The binder, a nanobody of 118 residues, covers a mostly helical patch on the hemerythrin-like domain-containing protein from Archangiaceae. The patch is formed by several helices and the loops that join them. Much of it is nonpolar, lined with alanine, methionine, leucine, valine and proline, with a few charged side chains and exposed backbone groups at its edges. All structures and outcomes described here were computed by a structure prediction model; no binding was measured in any assay. Residues are numbered sequentially along each chain as shown, so the nanobody numbers do not follow an antibody scheme.

Target sequence: MSTPSTPPRYDFYSPIHKGLRRTMSRLLERMGSANFADAAQSSAILGELRVLLEACSHHIKHENTFIHPTIEERLKGASSKTAQEHEGHRKELAELQHQADALQQAPEQARPALAHTLYLSFSRFVGENLAHMAEEEQELMGKLHAHFSDAELMAMEGKILSTIAPDLMMTFMTMMIPAMNRDERAAVLGGMKQAAPPEAFNAVLQVAARPNLDTADWQDLTRKLGVSA

Starting nanobody sequence: QVQLVETGGGLVQPGGSLKLSCAASGSISSFVNLGWYRQAPGKQRELVATMIFGRPGISEDSVKGRFTISRDNAKNTVYLQMNSLKPEDTAVYYCNALKMSGGGEEYWGQGTQVTVSS

Structure prediction before any mutation:
Amino acid sequence: MSTPSTPPRYDFYSPIHKGLRRTMSRLLERMGSANFADAAQSSAILGELRVLLEACSHHIKHENTFIHPTIEERLKGASSKTAQEHEGHRKELAELQHQADALQQAPEQARPALAHTLYLSFSRFVGENLAHMAEEEQELMGKLHAHFSDAELMAMEGKILSTIAPDLMMTFMTMMIPAMNRDERAAVLGGMKQAAPPEAFNAVLQVAARPNLDTADWQDLTRKLGVSA
Amino acid sequence: QVQLVETGGGLVQPGGSLKLSCAASGSISSFVNLGWYRQAPGKQRELVATMIFGRPGISEDSVKGRFTISRDNAKNTVYLQMNSLKPEDTAVYYCNALKMSGGGEEYWGQGTQVTVSS
């Protein structure tokens, strides 16, 4: 007999972490194969890197400001390790930003060596972040589920969302939507359709979703949302 | 500058029902989060129900299945339907909203008293 009274618990880590994982992985691959002596390739990749680094910085700040203090009120020490890891990541983000700036300003002949240094620094950052995000979902989310109701978890995320400016929200949605499965997309965008202004919902659908989904995924999403393609 | 005004509180017998309303002075589509909190005498304020965009959530097992949060965008109002009320539900109920603006703006109503007694 199935257990229909055991719904999935609210998970505010998985969607954003899927987005960050996908973006980090794709950018790491592109850095490895790019010709940074080519100014157009350099500018495109460095632009994408800066967007990712800014998103990571905001994501760390959201967790440190809204999630960690709340769990510490009920379970002291539960977020200590992840908070310490965030301090190291913040330093790496600053170093990556510095290296990206140096590369962008470098003469053509110096770019390959600077790009290799940036590539290795970014590779280390990606590896550390993949492990960190897995720990948050496997251990910290489990503690949150054990000590907080879904309504309380939703209230924590609501505070985070209220601090996100529209351009950053579009950046996060652009990363998250192609990284989600079909049911996750429908849940997130369905909520926005019900509650957000129609113009804001349509902007996310046309800017973040449509350009980043293949035909089958786009058709599935629009059908579930009851909107035309 | 958004104002939230709760109505619908009152005295009710155990087993009864009340529907609380929270009317906003502006569009509730401007809020990413809408919620209801309560504070009983001598106790800390606690979350009862919340809604993030269109997704509802109920906080405690003791109210789960008895309370429902909903919204009416045309009336700029969020509701808390409370059924099978018990004396321990006696409290001042507050509406709360978080604006979708990037500024972290949080708004509270003045509260409405709910009293459940024989």

In the starting model, all three binder loops (CDRs) met the target. In CDR1, binder S29 lay against target A196 and P197 and its side chain hydrogen-bonded to the backbone of A195, while V32 rested on L161 and S162. In CDR2, T50 sat on A151 and M154, and F53 on A195 and A196. In CDR3, the backbones of G102, G103 and G104 hydrogen-bonded with the backbone of S162, and E106 formed a salt bridge with K159.

The first candidate carried F53Y+G104L, in CDR2 and CDR3. It was predicted to be about level with the starting design, which was kept. Y53 still packed on target A195 and A196, as F53 had. L104 gave up the glycine's backbone bond with S162 and packed on K159 and T163 instead. One aromatic ring replaced another at position 53, which may be why little changed there.

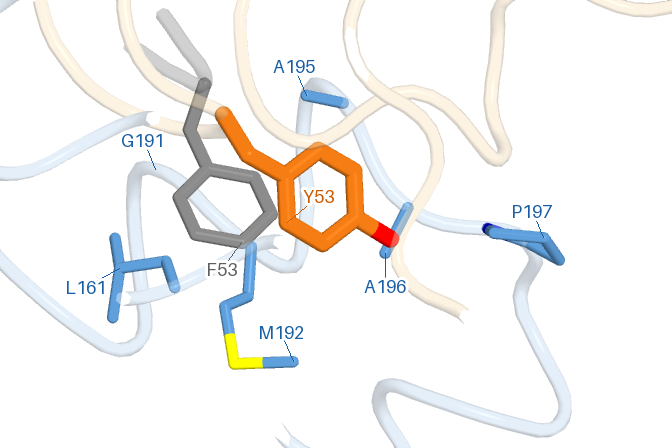
Close-up of F53Y near target residues L161, G191, M192, A195, A196 and P197, with the old side chain in gray, the new one in orange and the target in blue. In every panel, a dashed line is a polar contact in that particular model; the discussion ignores those that don't recur across predictions.

The next candidate changed CDR1 with S29K. It came out ahead in the prediction and became the best design so far. S29 had touched A196 and P197 and bonded to the backbone of A195. K29 lost that bond but packed on A195 and A196. A plausible reason is that the long, largely nonpolar stem of lysine suited this alanine surface.

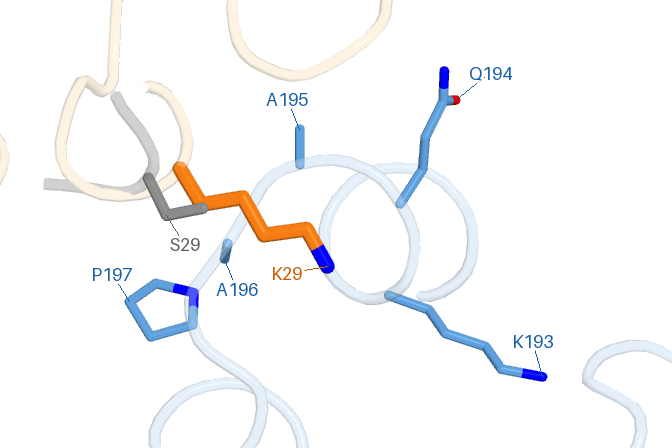
Close-up of S29K beside target residues K193, Q194, A195, A196 and P197.

F53W+S101G followed, one mutation in CDR2 and one in CDR3. The pair was predicted to be helpful and was carried forward. F53 had packed on L161, G191, A195 and A196; W53 packed on M192, A195 and A196. S101 had made only slight contact with S162 and P166, whereas G101 formed a backbone-to-backbone hydrogen bond with S162. Elsewhere, S59 lost its hydrogen bonds to S149, and I58 gained packing on D150, A151 and M154. The larger aromatic ring may have helped, but the two mutations were made together and their shares cannot be separated.

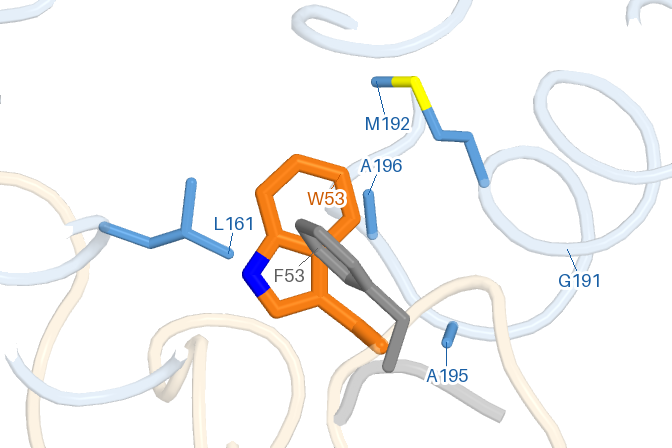
Close-up of F53W with target residues L161, G191, M192, A195 and A196.

Position 29 changed again with K29D. This candidate fell far behind the best design so far in the prediction, and K29 was retained. K29 had packed on A195, A196 and P197, while D29 made only marginal contact with the same three residues. The shorter, acidic side chain probably could not replace the packing of the lysine stem.

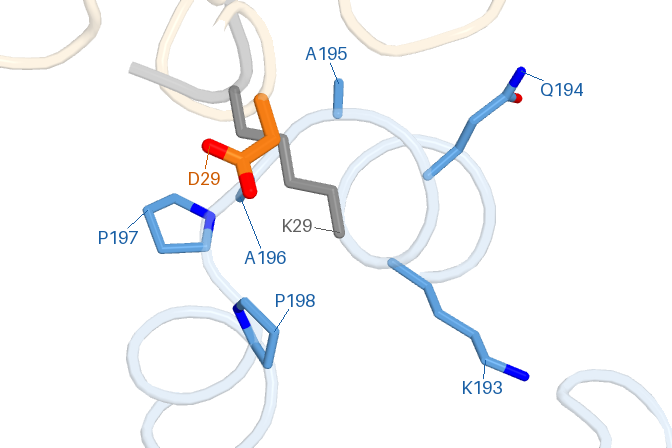
Close-up of K29D facing target residues K193, Q194, A195, A196, P197 and P198.

T50V, in CDR2, was predicted to be harmless but no improvement, so T50 stayed. T50 had packed on A151 and M154; V50 kept both contacts and added A155. Valine is close to threonine in size, which fits the small effect and suggests that threonine's hydroxyl group mattered little here.

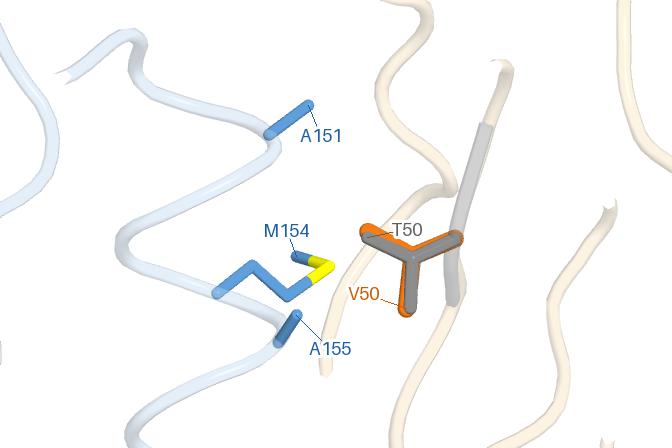
Close-up of T50V against target residues A151, M154 and A155.

At the same position, T50R was predicted to be strongly harmful, and the best design so far was unchanged. R50 packed on M154 and A155 but no longer on A151, and R71 lost its side-chain hydrogen bond to the backbone of A195. The likely problem was a long, charged side chain placed against small, nonpolar target residues.

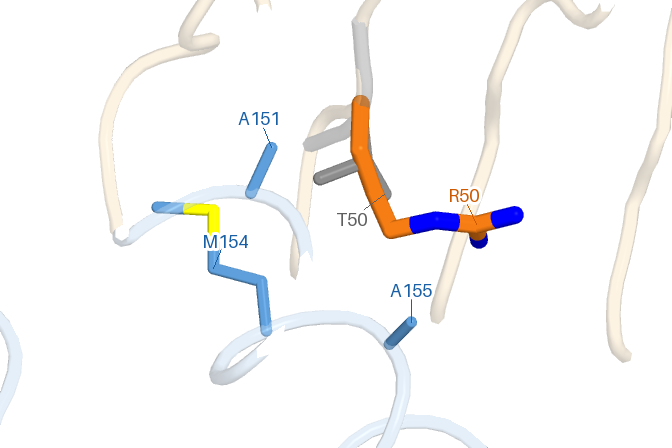
Close-up of T50R against target residues A151, M154 and A155.

V32I+N33L altered two neighboring CDR1 residues. The candidate landed roughly even with the best design so far in the prediction and was not adopted. I32 packed on L161 and S162 just as V32 had. L33 kept N33's contact with G158 and added A155, while R71 lost its contacts with A195. The added nonpolar contact may have been offset by that loss.

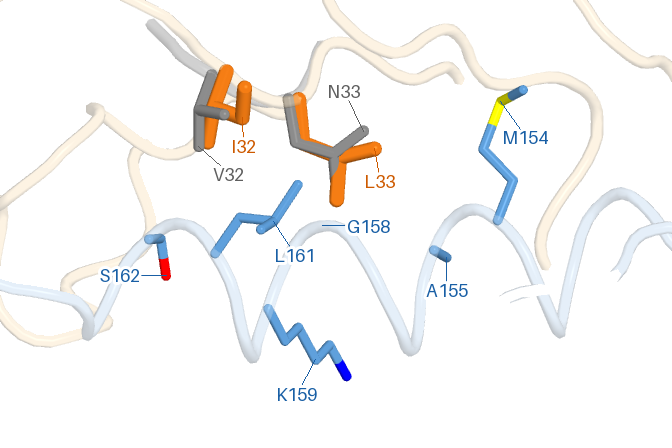
Close-up of V32I and N33L near target residues M154, A155, G158, K159, L161 and S162.

G101N replaced the CDR3 glycine that had been carried forward with F53W. No clear change was predicted, and G101 was kept. The glycine's backbone bond with S162 disappeared, and N101 packed on P166 instead. That bond therefore appeared dispensable, perhaps because the new contact made up for it.

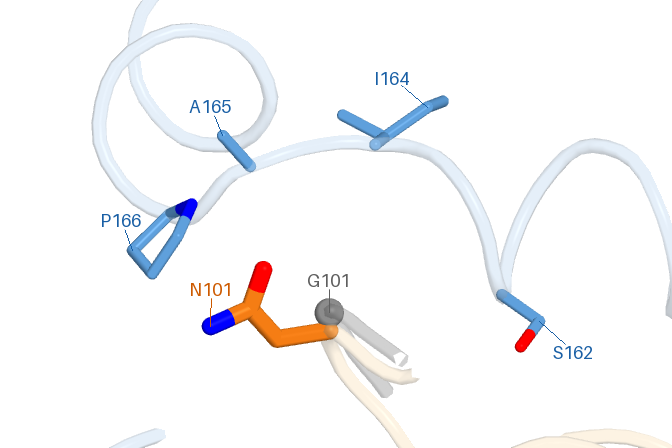
Close-up of G101N beside target residues S162, I164, A165 and P166.

In CDR2, G54F came next. It came out ahead in the prediction, and F54 joined the best design so far. G54 had only grazed A187, V188, G191 and M192, but F54 packed on L161, V188 and M192. Next to it, W53 gained a backbone-to-backbone hydrogen bond with M192 and packing on P197. The simplest inference is that a large nonpolar ring filled a nonpolar area that glycine, with no side chain, had left mostly uncovered.

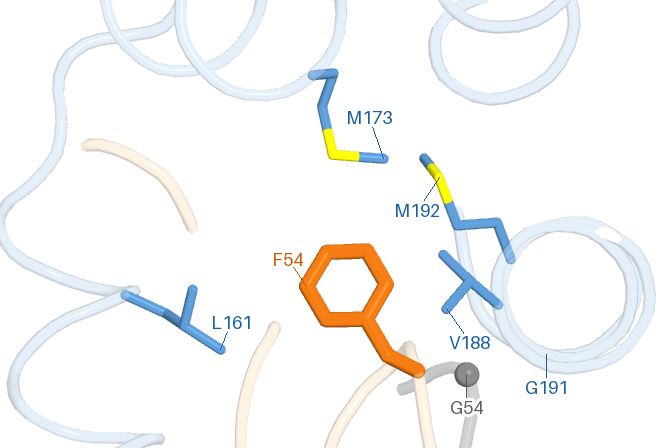
Close-up of G54F with target residues L161, M173, V188, G191 and M192.

I58V trimmed a CDR2 side chain. The result was predicted to be neutral, and I58 remained. I58 had packed on Y10, D150, A151 and M154; V58 kept all of these except Y10. The contact with Y10 seemed to add little, since a slightly smaller nonpolar side chain served about as well.

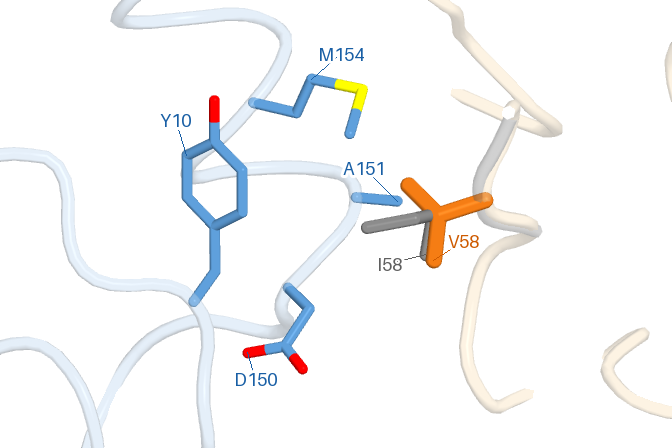
Close-up of I58V near target residues Y10, D150, A151 and M154.

S30R+M100Q joined a CDR1 mutation to one in CDR3. In the prediction it was on a par with the best design so far, which stood. Neither S30 nor R30 had a steady contact with the target. M100 had packed on M169, whereas Q100 packed on P166, and F54 now reached M169. That new contact may have compensated for the lost methionine, although the pairing leaves this uncertain.

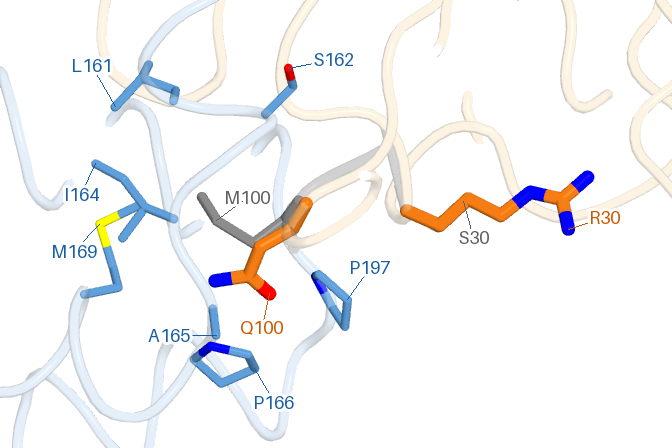
Close-up of S30R and M100Q near target residues L161, S162, I164, A165, P166, M169 and P197.

V32T+I58L changed CDR1 and CDR2 together. The candidate came out behind in the prediction and was dropped. T32 touched L161 and S162 as V32 had, and L58 touched the same four residues as I58. The losses were at W53, which gave up its backbone bond with M192 and its packing on A195 and P197. The contacts at the mutated positions do not explain the result, and neither mutation can be blamed alone.

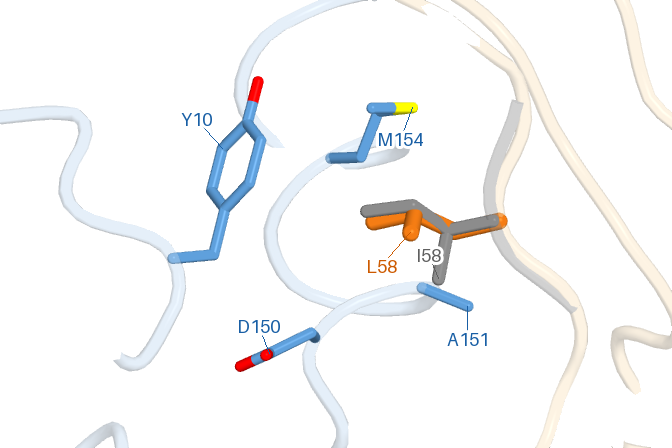
Close-up of I58L near target residues Y10, D150, A151 and M154.

K29Q+E106V removed a charge from CDR1 and another from CDR3. Together they were predicted to be harmless, without a gain, and the best design so far was kept. Q29 still packed on A195, A196 and P197, and its side chain added a hydrogen bond to the backbone of A196. E106 had formed a salt bridge with K159, which V106 scarcely touched. A positive charge at position 29 therefore did not appear essential, though a gain at one site could have hidden a loss at the other.

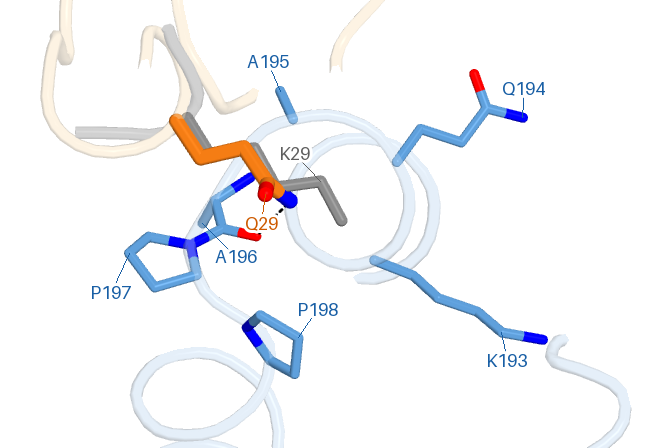
Close-up of K29Q near target residues K193, Q194, A195, A196, P197 and P198.

W53F+G102M was predicted to be harmful, and the best design so far held. W53 had packed on M192, A195, A196 and P197 and shared a backbone bond with M192; F53 packed only on M192. G102 had formed a backbone bond with S162, but M102 had no steady contact. The smaller ring covered less of the target, which may have contributed, but the loss at G102 came with it and the two cannot be told apart.

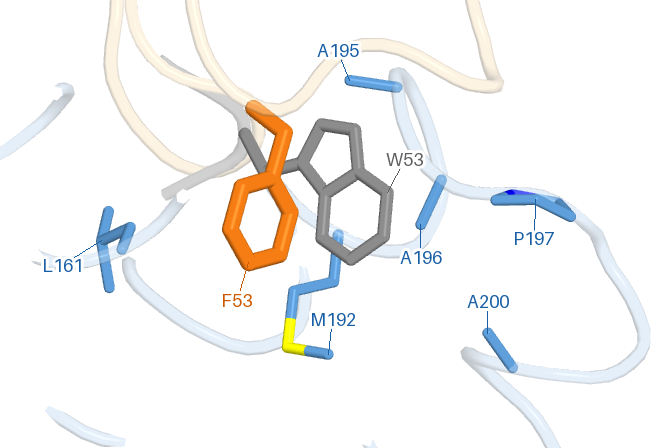
Close-up of W53F near target residues L161, M192, A195, A196, P197 and A200.

T50E+F54L changed two CDR2 residues. This candidate was predicted to be far worse than the best design so far and was rejected. E50 packed on M154 and A155, and its side chain hydrogen-bonded to the backbone of A155, but contact with A151 was lost. L54 kept L161 and M192 but not V188. New contacts from I52 and R55 to E157 did not rescue the design. A charged group in a nonpolar setting is a likely cause, as T50R also fared badly, yet the share of F54L remains unknown.

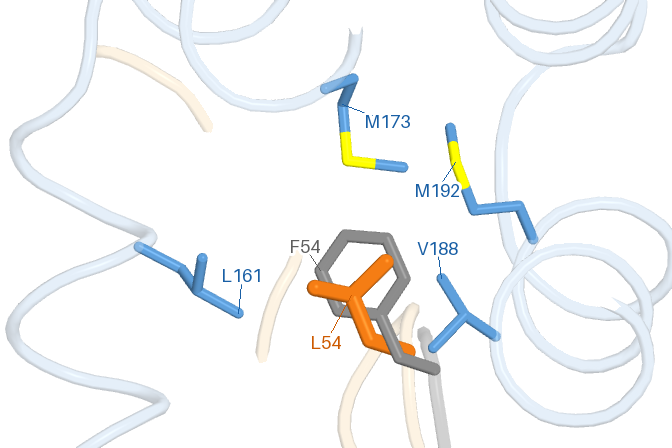
Close-up of F54L near target residues L161, M173, V188 and M192.

G103Q, in CDR3, produced no meaningful change in the prediction, so G103 was retained. Q103 preserved the backbone-to-backbone hydrogen bond with S162. Since that bond does not depend on the side chain, its survival may account for the neutral result.

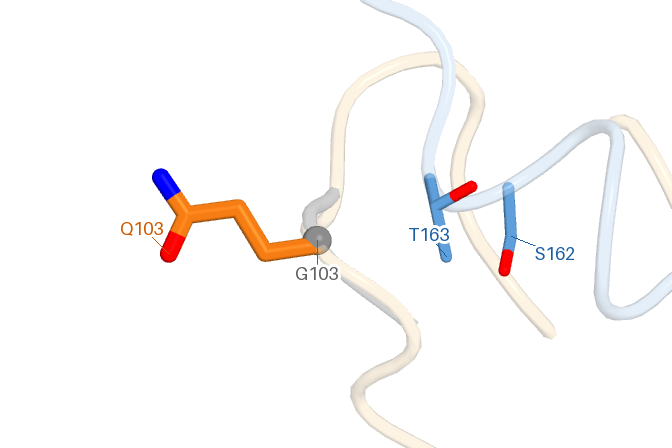
Close-up of G103Q beside target residues S162 and T163.

The overall best design therefore carried S29K, F53W, G54F and S101G, and was predicted to be far better than the starting design.

Final nanobody sequence: QVQLVETGGGLVQPGGSLKLSCAASGSIKSFVNLGWYRQAPGKQRELVATMIWFRPGISEDSVKGRFTISRDNAKNTVYLQMNSLKPEDTAVYYCNALKMGGGGEEYWGQGTQVTVSS

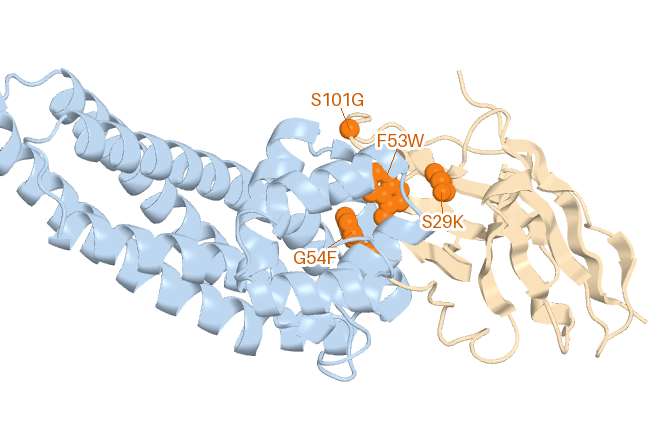
The whole final complex, with the target in pale blue, the binder in pale orange and the side chains that differ from the start as orange spheres.

Taken together, the predictions favored a binder that covers this target's nonpolar patch with well-fitted side chains. At position 29, a long side chain that can lie along A195, A196 and P197 was favored. Lysine did this well, glutamine seemed tolerable, and short, acidic aspartate is best avoided. Position 53 favored an aromatic residue, with tryptophan in the best design, though its advantage over phenylalanine was never isolated. Position 54 favored phenylalanine over glycine, to cover L161, V188 and M192; leucine there remains unresolved.

Position 50 called for a small, uncharged side chain such as threonine or valine beside A151, M154 and A155. Arginine should be avoided there, and probably glutamate too. Position 58 accepted isoleucine or valine, while leucine was seen only in a losing pair. In CDR3, the backbone bonds with S162 looked useful as a group, but changes at 101 and 103 were tolerated, and the harm seen with G102M was not separated from that of W53F. The salt bridge from E106 to K159 was not clearly required.